# Mutating a minibinder against a group II intron maturase domain

A tryptophan, flanked by tyrosines and aliphatic side chains, marked the largely helical site studied here. The target was a group II intron maturase-specific domain-containing protein from Pseudomonadota, possibly a single domain of it, and its partner was a 74-residue minibinder. All structures and binding outcomes were predicted by computation, and none was measured.

Target sequence: MRGWKWKQRTTLTAEEVARRINPILRGWITYYGCFYRSALYPVLAHVDLHFAKWLADKYKRLRGSRKRAFLLLKHIRRKRPGLFVHWCMAYKS

Starting binder: SPEEIIKKIRRIIRKARKVKKALDAGVSSEELEEDINEVEREMREVLREAVEKGIADPEVKRLMDELLYLVLEL

In the starting model, binder helix 2 lay along target Ile24, Gly27, Trp28 and Tyr31. The following loop reached target Phe35 and Tyr36, and helix 3 ran back across Tyr32, Trp28, His46 and His50. Each step mutated the baseline, the best design up to that point, and was ranked against it.

## The central patch and the binder's C-terminus

Step 1 combined K20R in binder helix 1 with L47F in helix 2 and ranked far worse. Binder Leu47 had rested against target Gly27, Trp28 and Tyr31, whereas Lys20 had no stable partner. The variant could not be placed reliably on the target. A rigid phenyl ring may have crowded the patch, although the mutations were not tested separately.

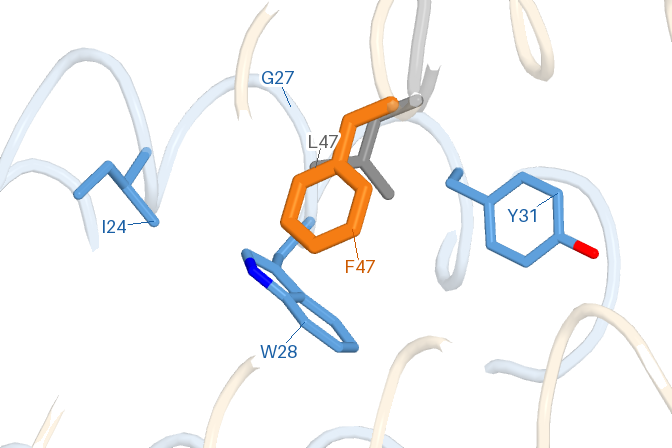
L47F beside target Ile24, Gly27, Trp28 and Tyr31, with the old side chain gray, the new one orange and the target residues blue. Dashes in these pictures mark polar contacts in a single prediction; some don't hold up in repeat predictions, and the text doesn't count them.

Step 2, L74I at the binder's C-terminus, ranked better and became the baseline. Leu74 had formed a main-chain hydrogen bond with target Lys5, which Ile74 only grazed. Binder Leu23 now packed against that lysine, while binder Asn37 lost its hydrogen bond to target Arg20. This exchange of contacts did not clearly explain the gain.

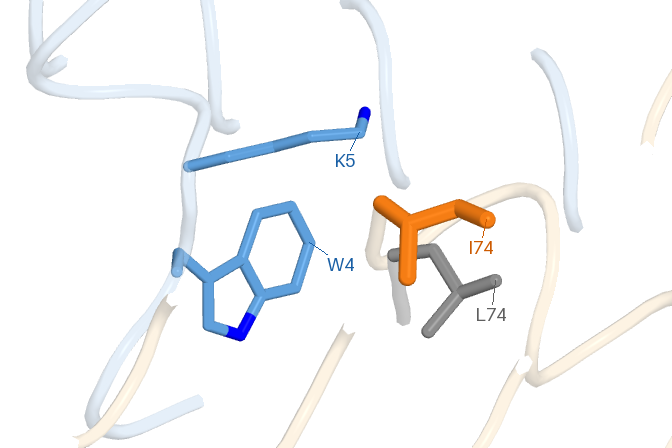
L74I near target Trp4 and Lys5.

With L47I in helix 2, step 3 ranked far worse. The isoleucine kept target Gly27 but lost leucine's packing against Trp28 and Tyr31. Since the two side chains are isomers, shape was the likely cause: branching at the beta carbon puts bulk near the backbone and changes what the tip can reach.

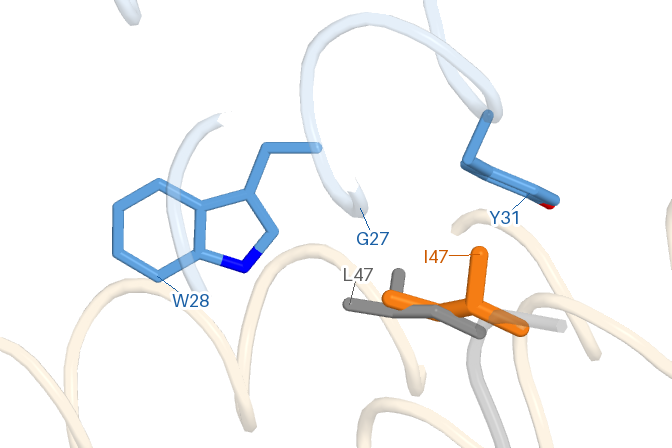
L47I with target Gly27, Trp28 and Tyr31.

Step 4 paired E40Q in helix 2 with E73P in helix 3, and the variant ranked far worse. Binder residue 40 stayed against target Ile24. Glu73 had only brushed the target, whereas Pro73 packed against its Trp6 and Ile21 and made a backbone hydrogen bond to its Arg9. The binder shifted, bringing helix 1 onto target Gly3 and Trp4 while its Met64 left target Tyr31 and its Leu72 left His46. Proline, which disrupts helices, may have driven this rearrangement, but it was not tested alone.

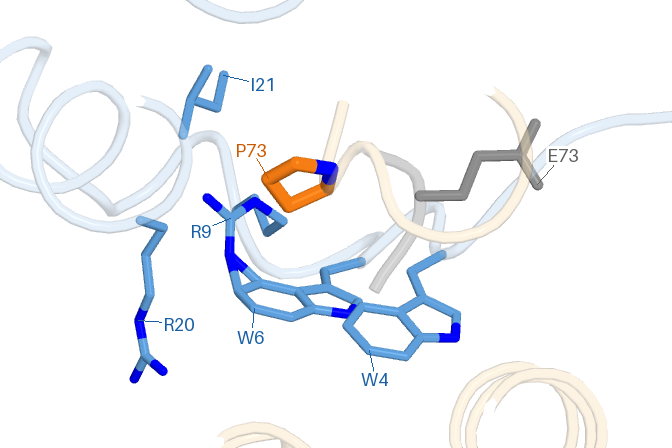
E73P near target Trp6, Arg9 and Ile21, with the old binder laid onto the new pose.

Step 5 introduced S29A, in the loop before helix 2, together with L47M; the design ranked better, and both were carried forward. Binder residue 29 gave up a backbone hydrogen bond to target Gln8. Met47 preserved leucine's packing against target Gly27, Trp28 and Tyr31. Its flexible, unbranched chain may have fitted that surface more comfortably, though the gain could not be assigned to either mutation.

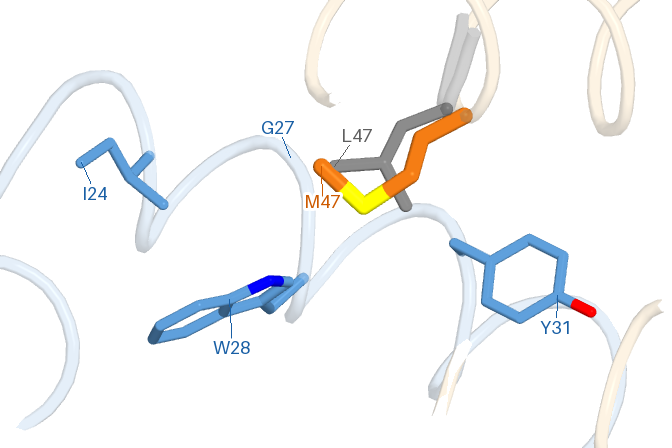
L47M with target Ile24, Gly27, Trp28 and Tyr31.

## The loop beside target Phe35 and Tyr36

In step 6, the loop mutation A56D and the reversion I74L together ranked far worse. Binder Ala56 had lain against target Phe35 and bonded to Tyr36 through its backbone. Asp56 kept the packing but made the hydrogen bond through its side chain. Binder Asp65 lost its backbone bond to target Tyr32, and residue 74 remained peripheral.

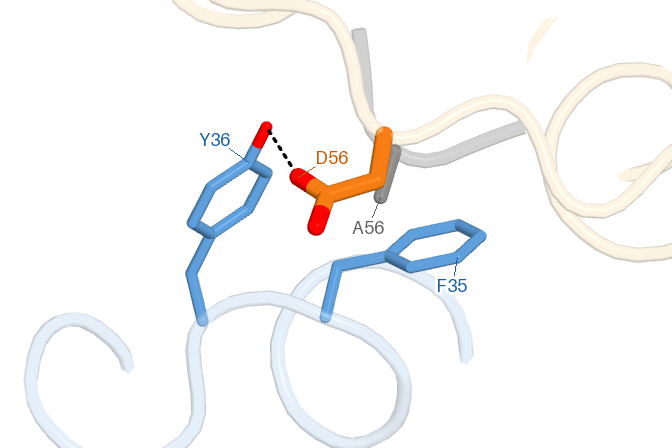
A56D beside target Phe35 and Tyr36.

Step 7 made A56D alone and ranked far worse, so this mutation was sufficient for a large decline. Contact with target Phe35 again persisted, and a side-chain hydrogen bond to Tyr36 again replaced the backbone one. Stripping water from a carboxylate beside aromatic rings probably cost more than the new bond returned.

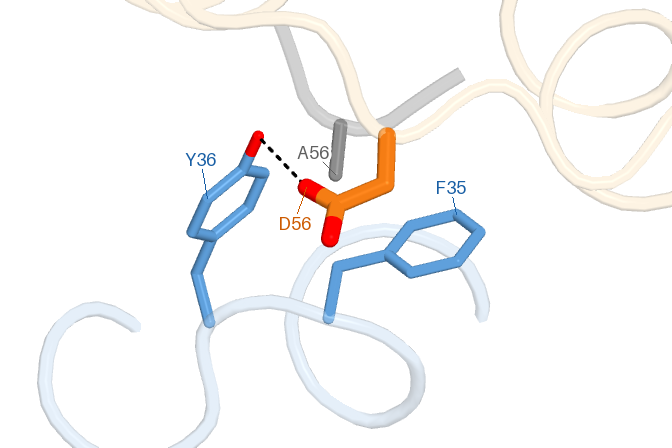
The single mutation A56D with target Phe35 and Tyr36.

A50L in helix 2 accompanied A56D in step 8, which ranked far worse. Binder Leu50 met target Tyr31 as alanine had, and Asp56 behaved as before. Binder Met43 gained contact with target Ile24, while binder Asp65 lost its backbone bond to Tyr32. The larger side chain at position 50 evidently did not offset the aspartate.

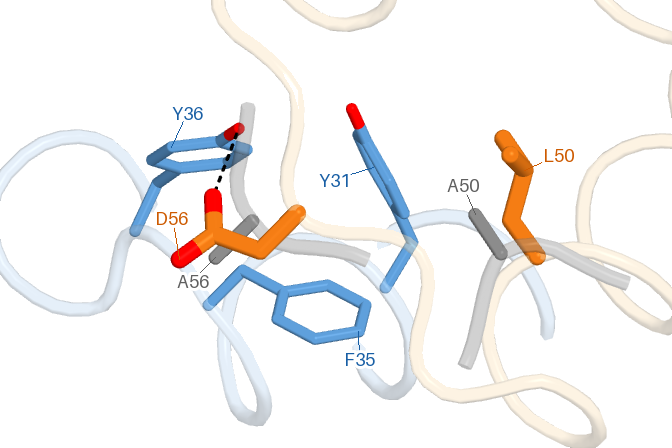
A56D and A50L near target Tyr31, Phe35 and Tyr36.

## The start of helix 2 and the face of helix 3

Step 9, E30M at the start of binder helix 2, left the ranking essentially unchanged and was not retained. Neither glutamate nor methionine made lasting contact with the target, so the added hydrophobic surface apparently had nothing to pack against.

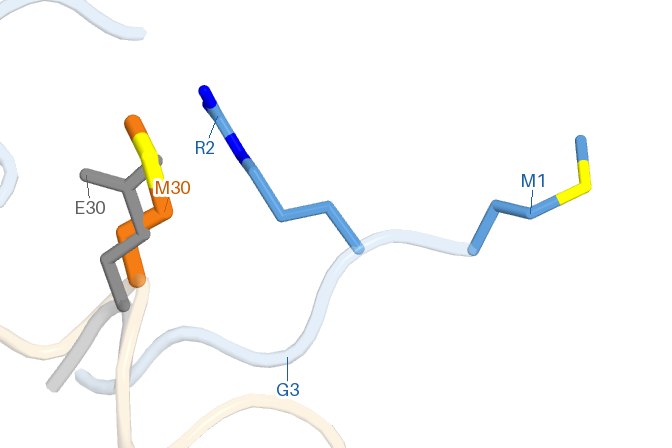
E30M with target Met1, Arg2 and Gly3.

Step 10 placed L72R in helix 3 and ranked far worse. Binder Leu72 had nestled among target Trp28, His46 and His50, and with arginine no dependable binding arrangement emerged. A long, charged side chain was probably ill suited to the space between those rings.

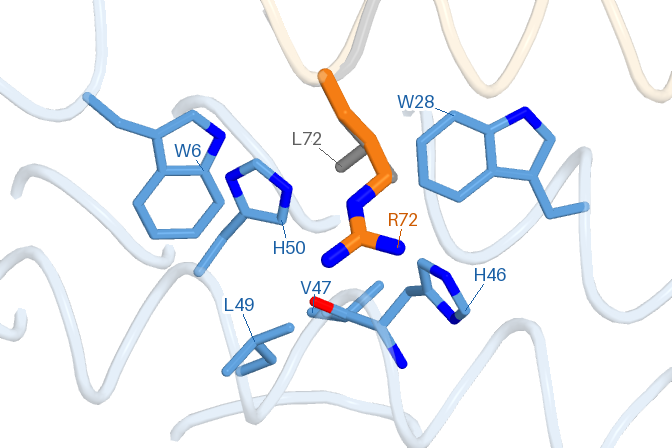
L72R near target Trp28, His46 and His50, with the variant laid onto the earlier design's pose.

The step 11 variant, carrying A50G in helix 2 and K61R in helix 3, ranked far worse. Glycine removed the methyl group that had touched target Tyr31. Binder Arg61 kept lysine's contact with target Tyr36 and added Tyr32, but binder Asp65 lost its backbone bond to the latter. Lost packing and glycine's low helix propensity were plausible causes, although the arginine could also have contributed.

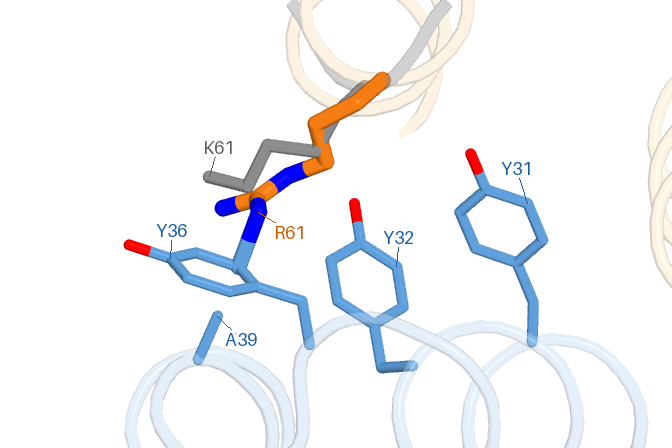
K61R among target Tyr31, Tyr32, Tyr36 and Ala39.

L72I, the sole mutation in step 12, ranked far worse. Binder Ile72 still reached target Trp28 but no longer packed against His46 or His50. As at binder position 47, hydrophobicity alone seemed insufficient when the branch point moved toward the backbone.

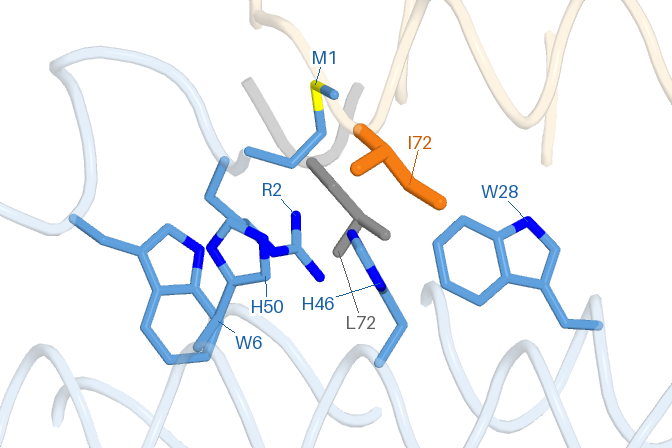
L72I with target Trp28, His46 and His50.

Step 13 joined R44K in helix 2 to L72Y and ranked far worse. In the baseline, binder Arg44 had lain across target Pro23 and Ile24, and Leu72 against the tryptophan and histidines. The variant's position was too uncertain to assign contacts. Tyrosine may have been too bulky, but its effect was not separated from that of the lysine.

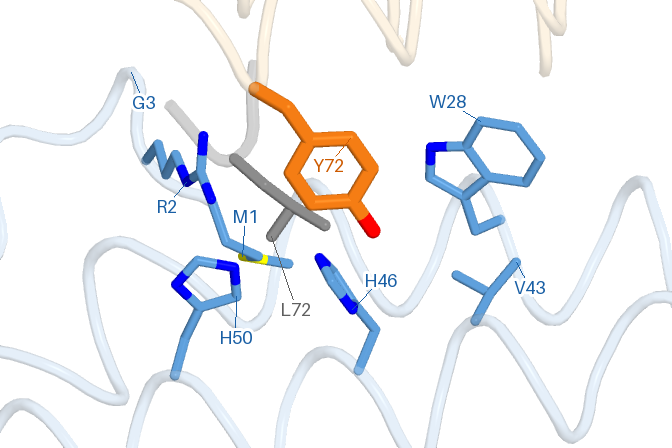
L72Y near target Trp28, Val43, His46 and His50.

When helix 3 received K61L and D65N in step 14, the design ranked far worse. Binder Lys61 had leaned on target Tyr36, and Asp65 had hydrogen-bonded to target Tyr32 through both backbone and side chain. The prediction gave no trustworthy complex for the variant, leaving the cause unresolved.

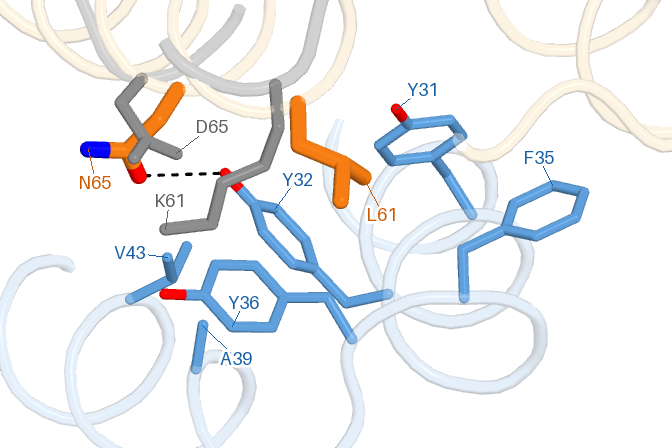
K61L and D65N with target Tyr31, Tyr32, Phe35 and Tyr36.

Step 15 combined I55P, in the loop before helix 3, with K61Q and ranked far worse. Binder Ile55 had only skimmed target Tyr31 and Phe35, while Lys61 had packed against target Tyr36. No well-defined complex was obtained. Proline may have distorted the loop, or the lysine may have mattered; position 61 was never mutated alone.

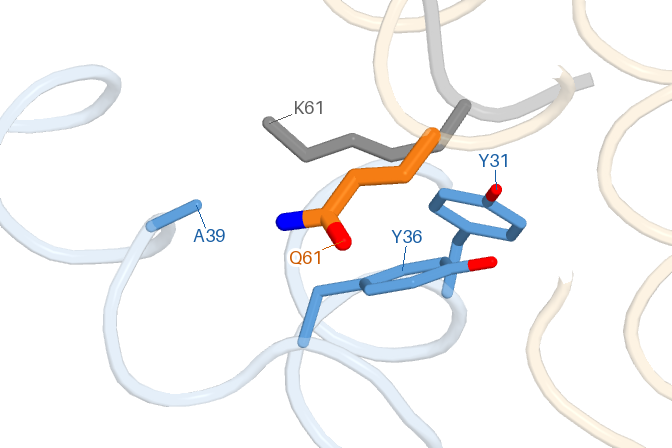
K61Q near target Tyr31, Tyr36 and Ala39.

## Around target Trp28 and Tyr32

With E40Y in helix 2 and L68T in helix 3, step 16 ranked better and supplied the new baseline. Binder residue 40 moved its packing from target Ile24 to Ile21. Leu68 had packed against target Trp28, Tyr32 and Val43; Thr68 stayed against Trp28 and Val43 and formed hydrogen bonds to Trp28 and Tyr32. Binder Met43 and Met47 also gained target Ile24, and binder Tyr69 gained Val43. A small hydroxyl-bearing residue may have satisfied the rings' polar groups while letting its neighbors settle closer, but the gain belonged to the pair of mutations.

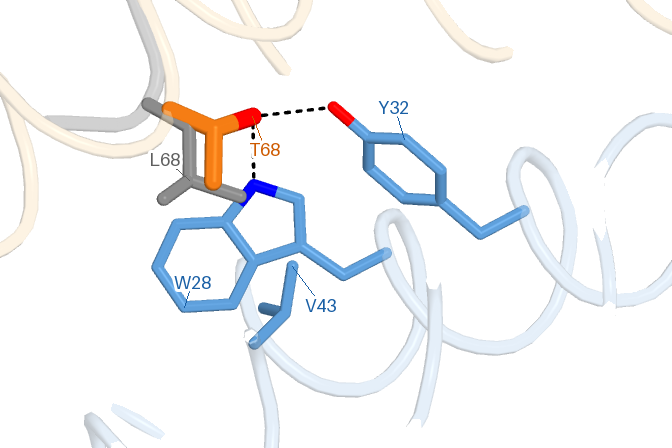
L68T with target Trp28, Tyr32 and Val43.

Step 17, L23A in helix 1 with M43Q in helix 2, ranked worse. Shortening binder Leu23 removed its contact with target Trp6. Gln43 stayed against target Trp28 and hydrogen-bonded to it, but lost Ile24. Binder Thr68 lost its own bond to that tryptophan, and binder Met47 left target Ile24 and Gly27, although Tyr40 picked up Ile24. Glutamine may have competed with threonine for the indole NH, with thinner packing from either mutation adding to the cost.

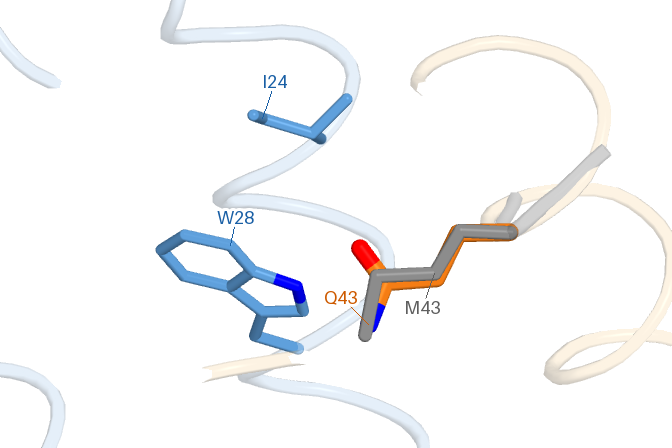
M43Q beside target Ile24 and Trp28.

In step 18, D24E in helix 1 and D65R in helix 3 ranked about level with the baseline, which was kept. Binder Asp24 had scarcely met the target, whereas Glu24 formed a salt bridge with its Arg2. Binder Arg65 kept the backbone bond to target Tyr32, but its side chain bonded to and packed against Tyr36 instead. Binder Ala56 and Thr68 lost their hydrogen bonds to target Tyr36 and Trp28, respectively. The gains and losses appeared to cancel.

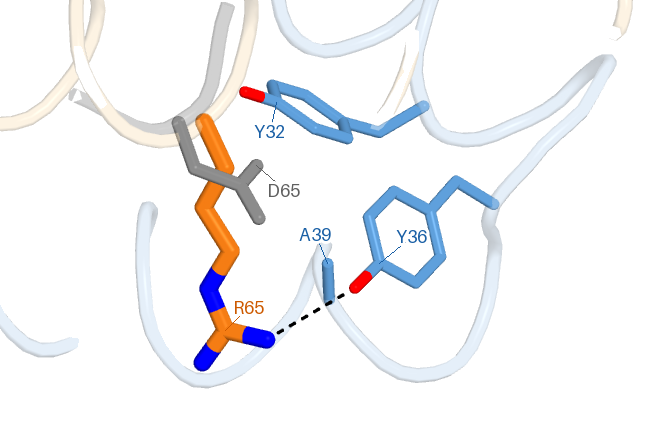
D65R with target Tyr32, Tyr36 and Ala39.

Step 19 made M47V in binder helix 2 and ranked worse. Methionine had spanned target Ile24, Gly27, Trp28 and Tyr31, of which valine reached only Gly27. Binder Met43 also lost target Ile24, and binder Leu72 lost His46. Like isoleucine, this beta-branched residue seemed unable to extend to the aromatic rings.

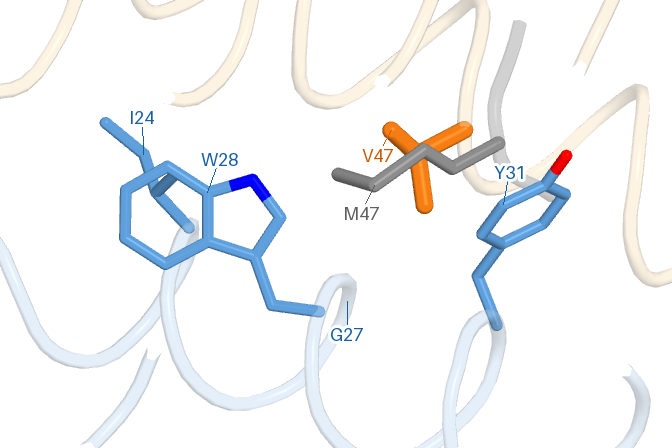
M47V with target Ile24, Gly27, Trp28 and Tyr31.

## The interface as a whole

The best design came from step 16 and carried S29A, E40Y, L47M, L68T and L74I. It ranked far better than the starting binder, and its interface was predicted with confidence.

Final binder: SPEEIIKKIRRIIRKARKVKKALDAGVSAEELEEDINEVYREMREVMREAVEKGIADPEVKRLMDELTYLVLEI

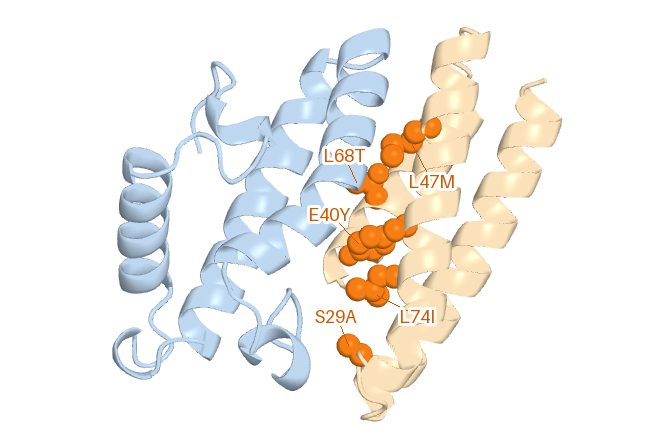
The final complex, with the target pale blue, the binder pale orange and the side chains that differ from the start shown as orange spheres.

The predictions favored a binder that surrounded target Trp28 with nonpolar side chains of suitable shape. At binder position 47, methionine or leucine reached across target Gly27 to Trp28 and Tyr31. At position 72, leucine was the only residue tried that bridged target Trp28, His46 and His50. Threonine at 68, hydrogen-bonded to target Trp28 and Tyr32, was favored jointly with tyrosine at 40 against target Ile21. Alanine at 56 suited target Phe35 and left the loop backbone bonded to Tyr36. Keeping binder Leu23, Met43, Ala50 and Lys61 was supported only by paired mutations, while positions 24, 30 and 65 tolerated some change.

The predictions argued most directly against beta-branched residues at binder positions 47 and 72, arginine at 72 and aspartate at 56. Aromatic rings at 47 or 72, glycine at 50 and proline at 55 or 73 also fared poorly, though always alongside another mutation. Overall, new polar contacts appeared to help predicted binding only when the packing around target Trp28 and Tyr31 was preserved.